Scientist: The target is a bacterial cold-shock protein: MPTGTVKWFNPEKGYGAINPDDGSAEVFVHHTSISASGFRNLDEGQAVEYDVTDGPKGPQAENVTSA

The starting antibody Fv, with heavy (HC) and light (LC) chains each numbered sequentially, is: VH: QVQLQESGPGLVKPSETLSLTCTVSGGSISIRNSGWGWIRQPPGKGLEWIGSIFHTGRTLYNPSLKSRVTISVDTSKNQFSLKMNSMTAADTAVYYCARHIYEVDDELKTFSGYRFDYWGQGTLVTVSS VL: QSALTQPPSVSGAPGQRVAISCTGSSANIGYLDNVHWYQQLPRTAPKLLIYGDSKRPSGVPDRFSGSQSGTSASLVITGLQPEDEADYFCQSEDFPEDALVFGTGTKVTVL

This is the structural model for those sequences.
Amino acid sequence: MPTGTVKWFNPEKGYGAINPDDGSAEVFVHHTSISASGFRNLDEGQAVEYDVTDGPKGPQAENVTSA
Amino acid sequence: QVQLQESGPGLVKPSETLSLTCTVSGGSISIRNSGWGWIRQPPGKGLEWIGSIFHTGRTLYNPSLKSRVTISVDTSKNQFSLKMNSMTAADTAVYYCARHIYEVDDELKTFSGYRFDYWGQGTLVTVSS
Amino acid sequence: QSALTQPPSVSGAPGQRVAISCTGSSANIGYLDNVHWYQQLPRTAPKLLIYGDSKRPSGVPDRFSGSQSGTSASLVITGLQPEDEADYFCQSEDFPEDALVFGTGTKVTVL
């Protein structure tokens, strides 16, 4: 399962960016993709696990949980 | 500087398959955070996105065309291609290939969605008996 | 899926201000997506004019500006010039279809 750290989260827009641990391109995360059992927000520097798919904003994360 | 050039037949018979190729020069087709798209414009009408292929190999298609469209990439030739089955007169249009990119703005903390920053010149495809 | 709605045409005299609306829904404009704009001169390919709602690529004059609010976006041309006579298209994406979508297009006429 891909892992990374939260680069930033924009609470006004409801999305953020993840820096993948493998050095690949930043991954978009929408607040609706954050696990209901975890935070609906993400903090800068937070470690996360997620799935990656392609979407209209490029690579995007799904099933985002704290690592 | 990236340049795109469409190539393929300008005339296609009804019910046949359109096959177009876009040759990319001045840059690699394998650039991260990019996609390669096909857009068409019937004469005197607006733009319609057909579909795109990303550097990951994943494709996205216009839902109204998805059943008859295939987009592929040939990285060794720095090309990507469009196949569209079952052509009809309504498919007569100028076909463009284009690069699209997304952008992360770390200062504003925003994503810019895919935008088409380089376009080919377009090639007219006429569907006629 | 849905197209973004634009007026079919707008016009103005040289030096005037014109505005082009791009209206969608919460599924494509108001759903956090940035809007892009293209200028298409007669018999040419479209050219990126504005991206990310309001950013100008290098070489685009500052008399072109873009904004977004709610489910609508706007392209404004100030100091209208004869060479601005063209077709203008907005573009966004259509969530949840994961599709890229263009507006219906607006012809700008310089009087």

Colleague: The structures and outcomes we discuss are a model's predictions, unverified by experiment.

Scientist: Does binding get worse or better with LC Phe95Arg?

Colleague: Worse, by prediction. LC Phe95, in CDR-L3, has no steady target contact, yet with arginine there the model cannot place the binder reliably. The contacts don't explain why.

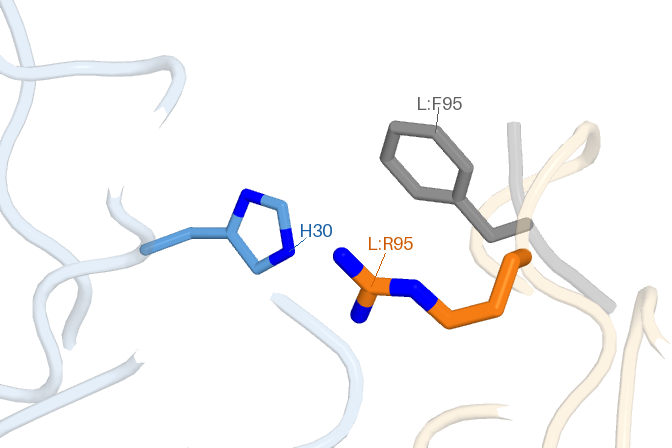
LC Phe95Arg near target His30, with the old side chain gray, the new one orange and target residues blue. In every panel, a dashed line is a polar contact in that particular model; only those that persist from model to model count as bonds in the text.

Scientist: Would you estimate that HC Arg32Ile, Arg58Thr and Asp106Tyr with LC Tyr31Leu strengthen, weaken or preserve binding?

Colleague: Weaken it, by this estimate, and the pose becomes uncertain. The original residues all form hydrogen bonds: HC Arg32 to the target's Gly23 backbone, HC Arg58 to its Thr53, HC Asp106 to its Trp8 and LC Tyr31 to its His30. HC Asp106 also pairs with target Lys7. Losing polar contacts may be the cost, though no mutation can be singled out.

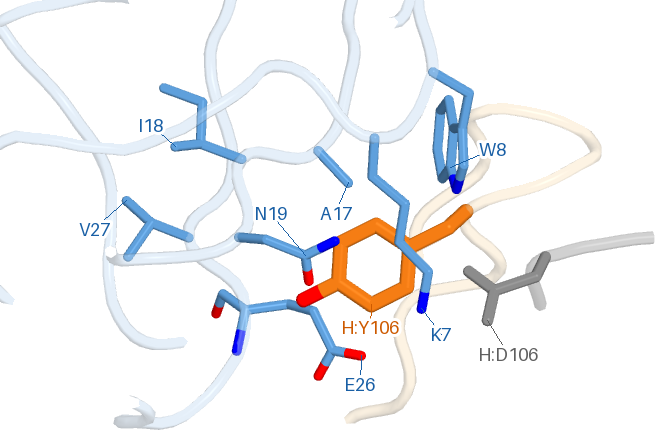
HC Asp106Tyr overlaid on the earlier pose, near target Lys7, Trp8 and Glu26.

Scientist: Is HC Phe111Arg with LC Leu32Ala an improvement or a regression over the running best?

Colleague: A predicted regression, with no dependable pose. HC Phe111, in CDR-H3, lies against the target's Trp8, Tyr15, Ala17 and Phe28, and LC Leu32 also touches that Tyr15. A charged arginine probably suits this aromatic patch poorly, while alanine offers less surface.

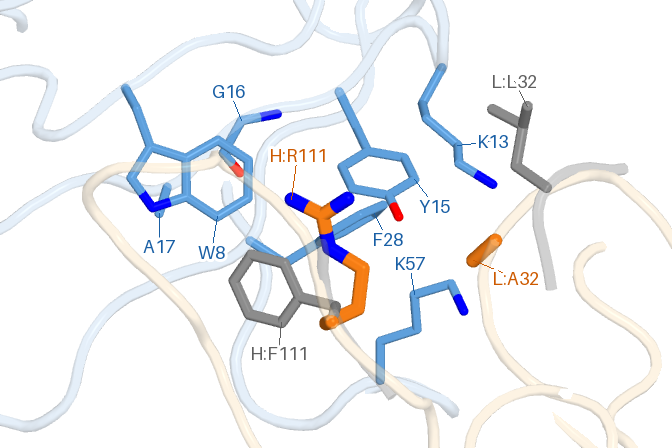
HC Phe111Arg and LC Leu32Ala overlaid on the earlier pose, near target Trp8, Tyr15 and Phe28.

Scientist: With HC Lys109Ser and Phe111Tyr plus LC Tyr31Phe and Asp33Pro, does the binder become less sticky?

Colleague: Yes, less sticky in the model, and its placement is unclear. HC Lys109 rests against target Trp8 and Asn10, while LC Asp33 only grazes target Lys57. A shorter serine, a hydroxyl added at the aromatic patch, another removed near target His30, or a loop-stiffening proline could each contribute.

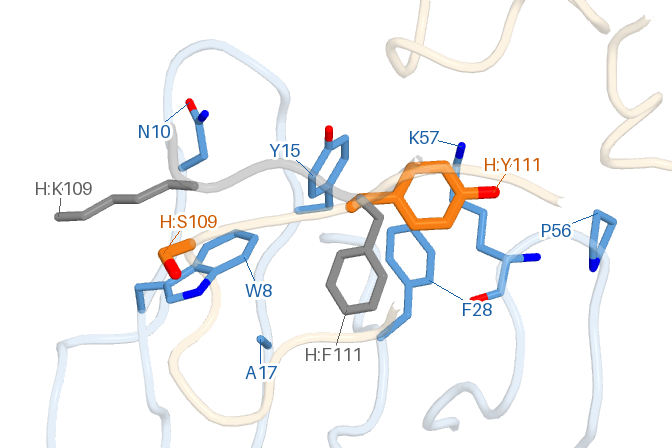
HC Phe111Tyr and Lys109Ser overlaid on the earlier pose, near target Trp8, Asn10 and Phe28.

Scientist: Tell me if HC Lys109Trp with Tyr114Ser compromises binding.

Colleague: Yes, predicted binding is compromised, and no clear pose emerges. HC Tyr114 lies along the target's Pro56 and Gly58, with a backbone hydrogen bond to that proline. Serine could keep the bond but lacks the ring's surface, and tryptophan may fit poorly in the lysine's place.

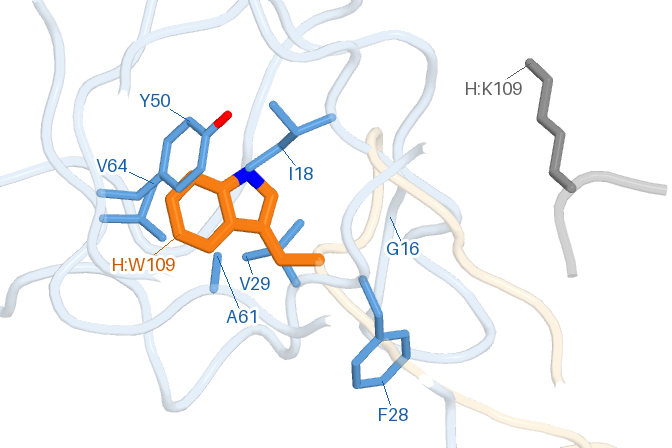
HC Lys109Trp overlaid on the earlier pose, near target Phe28, Val29 and Tyr50.

Scientist: Is HC Tyr102Lys likely to strengthen binding?

Colleague: No, it is predicted to weaken it, leaving the pose unsettled. HC Tyr102, in CDR-H3, covers the target's Lys57, Gly58 and Pro59. Lysine gives up the flat ring and brings positive charge near target Lys57, both plausible costs.

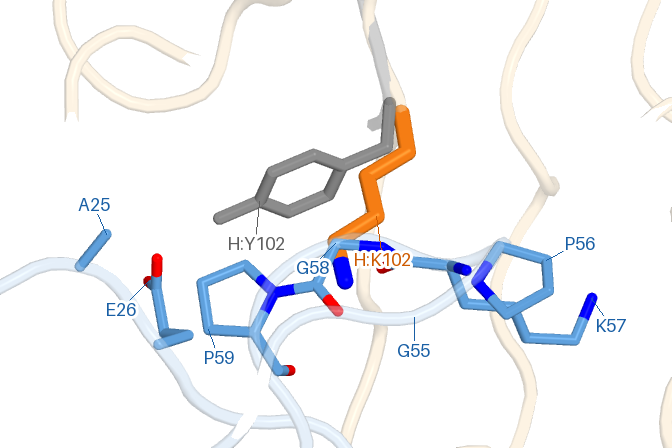
HC Tyr102Lys overlaid on the earlier pose, near target Lys57, Gly58 and Pro59.

Scientist: Is binding worse or better with HC Gly113Leu and Tyr114Asp plus LC Tyr31Leu and Glu93Asn?

Colleague: Worse, the model suggests, without a trustworthy pose. Three mutations border the target's Pro56–Lys57 loop. HC Gly113, which skims it, gains bulk, HC Tyr114 loses its ring, and LC Glu93 loses the charge that pairs with target Lys57. Together they probably spoil the fit.

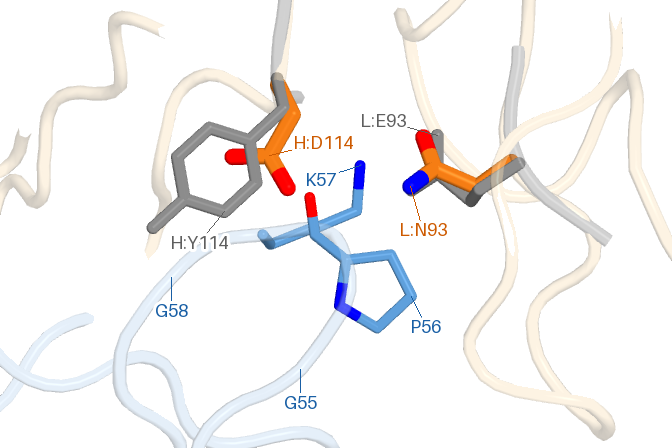
HC Tyr114Asp and LC Glu93Asn overlaid on the earlier pose, near target Pro56 and Lys57.

Scientist: Does LC Tyr31Gly strengthen, weaken or preserve binding?

Colleague: Roughly preserves it, by this estimate. The tyrosine's hydrogen bond and packing with target His30 vanish, and glycine merely brushes target Lys13. Elsewhere, HC Val104 and Phe111 gain contact with target Glu26 and Val27, while HC Arg32 and Tyr102 lose target Ala25 and Lys57, respectively. The tyrosine seems dispensable, but the running best stays unchanged.

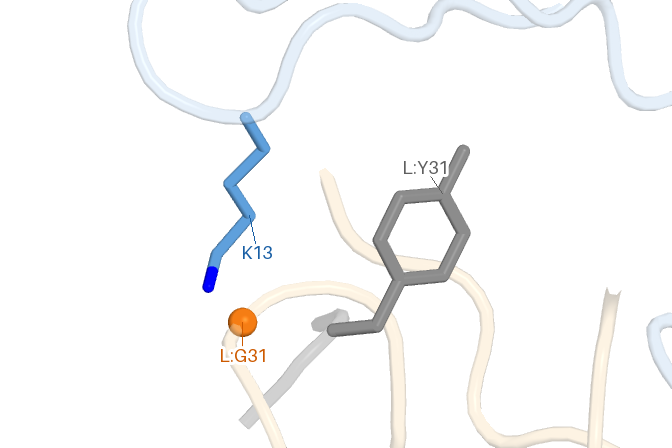
LC Tyr31Gly near target Lys13, with the old binder overlaid on the new pose.

Scientist: Are HC Arg32Ile and Asp106Glu with LC Tyr31Leu and Leu100Phe an improvement or a regression?

Colleague: A regression in the predictions, with doubtful placement. Glutamate keeps HC Asp106's charge, but its extra length may misalign the bonds to target Lys7 and Trp8. Isoleucine also lacks HC Arg32's hydrogen-bonding side chain, and LC Leu100 has no steady contact to lose. The cause remains open.

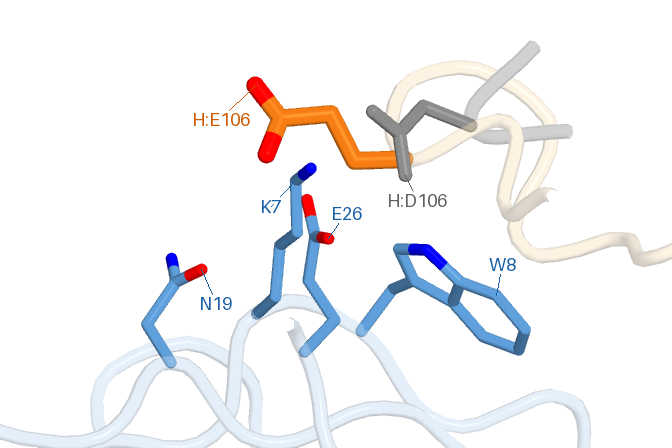
HC Asp106Glu overlaid on the earlier pose, near target Lys7, Trp8 and Glu26.

Scientist: Do HC Arg58Ser and Gly113Gln make the binder less sticky?

Colleague: Yes, it is predicted to be less sticky, with no convincing pose. HC Arg58 reaches from CDR-H2 to target Thr53 and the acidic Asp54, and serine has neither its length nor its charge. Glutamine may also crowd the space beside target Pro56.

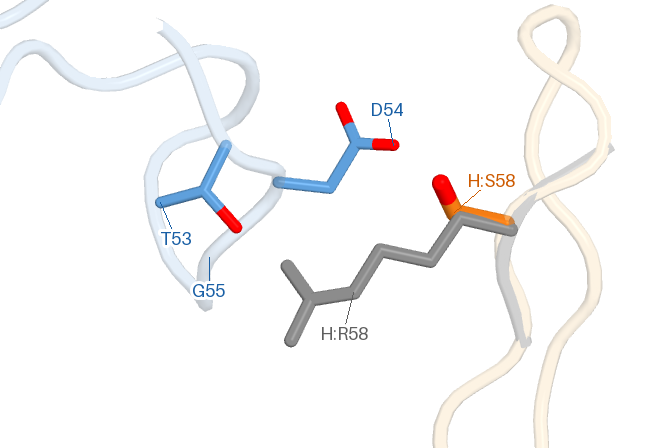
HC Arg58Ser overlaid on the earlier pose, near target Thr53 and Asp54.

Scientist: Does HC Asp106Ala compromise binding?

Colleague: Yes, in the model, and the pose becomes unreliable. Alanine cannot form a salt bridge with target Lys7 or a side-chain hydrogen bond with target Trp8. Those bonds apparently outweigh any repulsion between the aspartate and nearby target Glu26.

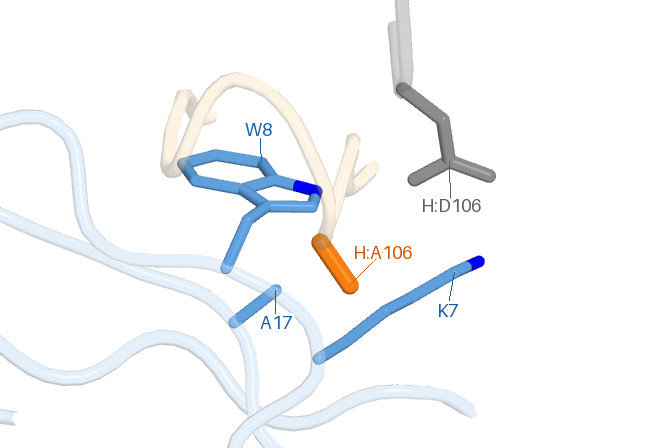
HC Asp106Ala overlaid on the earlier pose, near target Lys7 and Trp8.

Scientist: Is HC Ser112Thr with LC Tyr31Lys, Phe95Arg and Asp98Asn likely to strengthen binding?

Colleague: Yes, the predicted gain is large, and this becomes the running best. LC Arg95 hydrogen-bonds to target His30 and Thr32. LC Asn98 bonds to the backbone of target Asp54, where the old aspartate only grazed target Pro56. HC Thr112 and LC Lys31 make no steady contact. HC Phe111 gains target Lys57, while HC Arg32, HC Val104 and LC Leu32 lose contacts with target Gly23, Trp8 and Tyr15, respectively.

LC Phe95Arg fares worse alone, so context matters. Perhaps replacing LC Tyr31 frees target His30 for the arginine, but no design isolates that.

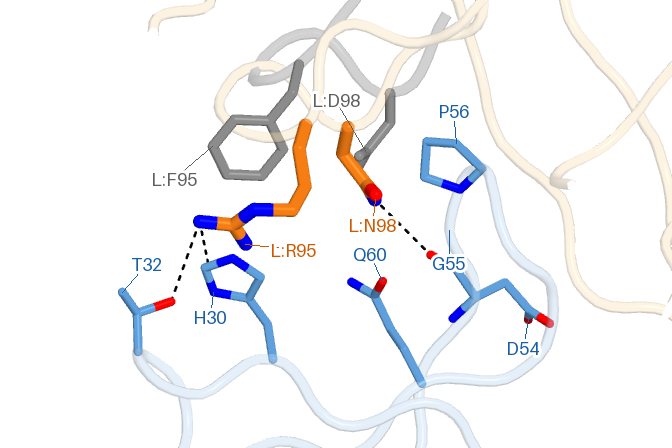
LC Phe95Arg and Asp98Asn near target His30, Thr32 and Asp54.

Scientist: From there, does binding get worse or better with HC Trp36Ser?

Colleague: Better, by prediction, so it joins the running best. Neither side chain at this CDR-H1 position steadily touches the target, but LC Asn98 gains a hydrogen bond to target Gln60. Any effect is presumably indirect, perhaps through the loops resettling.

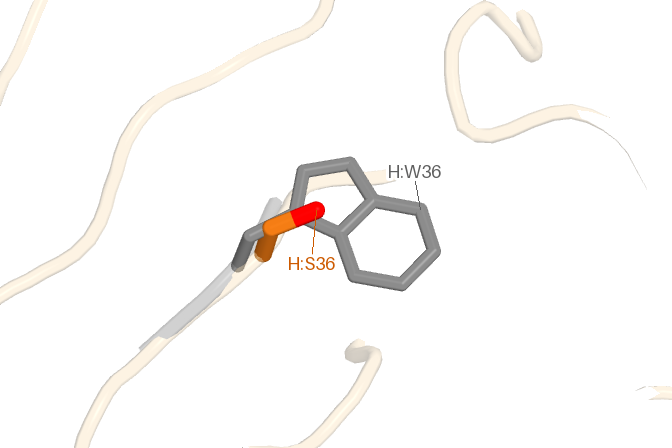
HC Trp36Ser, with no target residue close enough to show.

Scientist: Do HC Leu108Glu and LC Asn34Asp strengthen, weaken or preserve binding?

Colleague: Strengthen it, by this estimate, and both carry forward. LC Asn34 only brushes target Tyr15 and Lys57, whereas aspartate forms a salt bridge with that lysine. HC Glu108 gives up leucine's backbone hydrogen bond to target Asn10. The charge pairing is a plausible explanation, though the mutations come together.

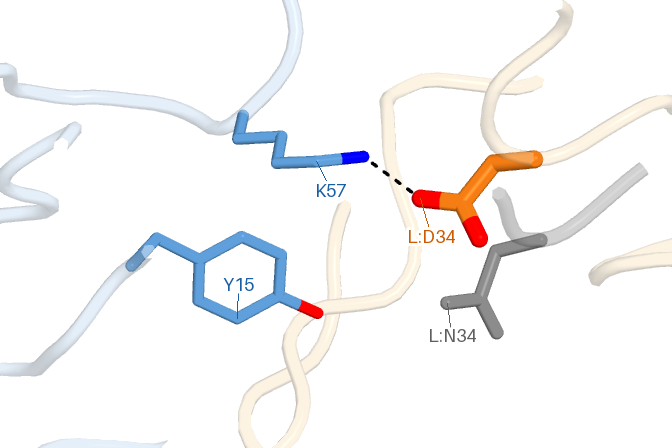
LC Asn34Asp near target Tyr15 and Lys57.

Scientist: Are HC Asp105Asn, Asp106Thr, Phe111Leu and Gly113Arg an improvement or a regression?

Colleague: A large predicted regression, with no credible pose. HC Asp105 hardly touches target Trp8, but the other positions look more exposed to harm. Threonine removes the charge facing target Lys7, leucine removes the ring at the aromatic patch, and arginine adds bulk and positive charge near target Lys57.

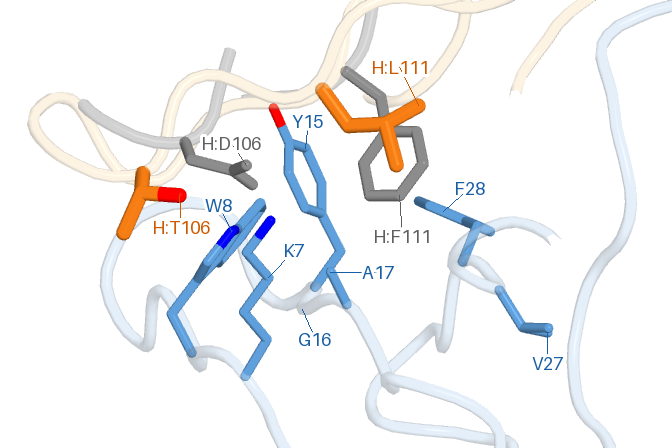
HC Phe111Leu and Asp106Thr near target Lys7, Trp8, Tyr15 and Phe28.

Scientist: Which design is best overall?

Colleague: The one with HC Trp36Ser, Leu108Glu and Ser112Thr plus LC Tyr31Lys, Asn34Asp, Phe95Arg and Asp98Asn. It is predicted to bind far better than the start, with a confidently modelled interface.

Its sequence is: VH: QVQLQESGPGLVKPSETLSLTCTVSGGSISIRNSGSGWIRQPPGKGLEWIGSIFHTGRTLYNPSLKSRVTISVDTSKNQFSLKMNSMTAADTAVYYCARHIYEVDDEEKTFTGYRFDYWGQGTLVTVSS VL: QSALTQPPSVSGAPGQRVAISCTGSSANIGKLDDVHWYQQLPRTAPKLLIYGDSKRPSGVPDRFSGSQSGTSASLVITGLQPEDEADYFCQSEDRPENALVFGTGTKVTVL

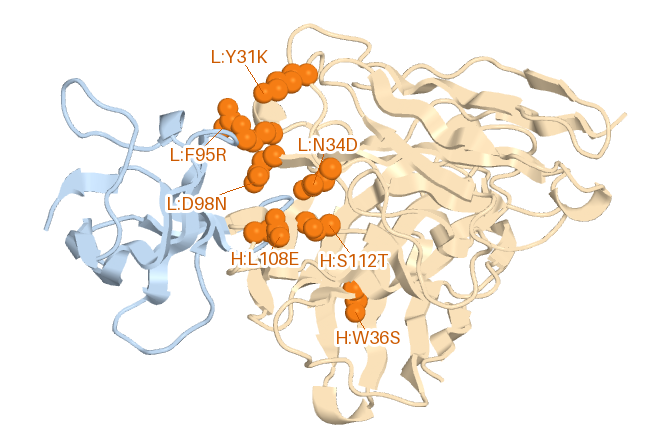
The final complex, with the target pale blue, the binder pale orange and the changed side chains as orange spheres.

Scientist: What does this target want from a binder?

Colleague: The predictions favor aromatic rings in CDR-H3: HC Phe111 on the target's Trp8, Tyr15 and Phe28, and HC Tyr102 and Tyr114 along its Pro56–Pro59 stretch. They also favor complementary charges: HC Asp106 at target Lys7, HC Arg58 at target Asp54, and LC Asp33, Asp34 and Glu93 around target Lys57. HC Lys109 lies against target Trp8, LC Asn98 hydrogen-bonds to target Asp54 and Gln60, and LC Arg95 meets target His30, though that arginine is favored only in combination.

They disfavor stripping those rings, neutralizing HC Asp106, bringing positive charge near target Lys57 or enlarging HC Gly113. Only HC Tyr102 and Asp106 among those positions have single mutations to support this, so the rest is less certain.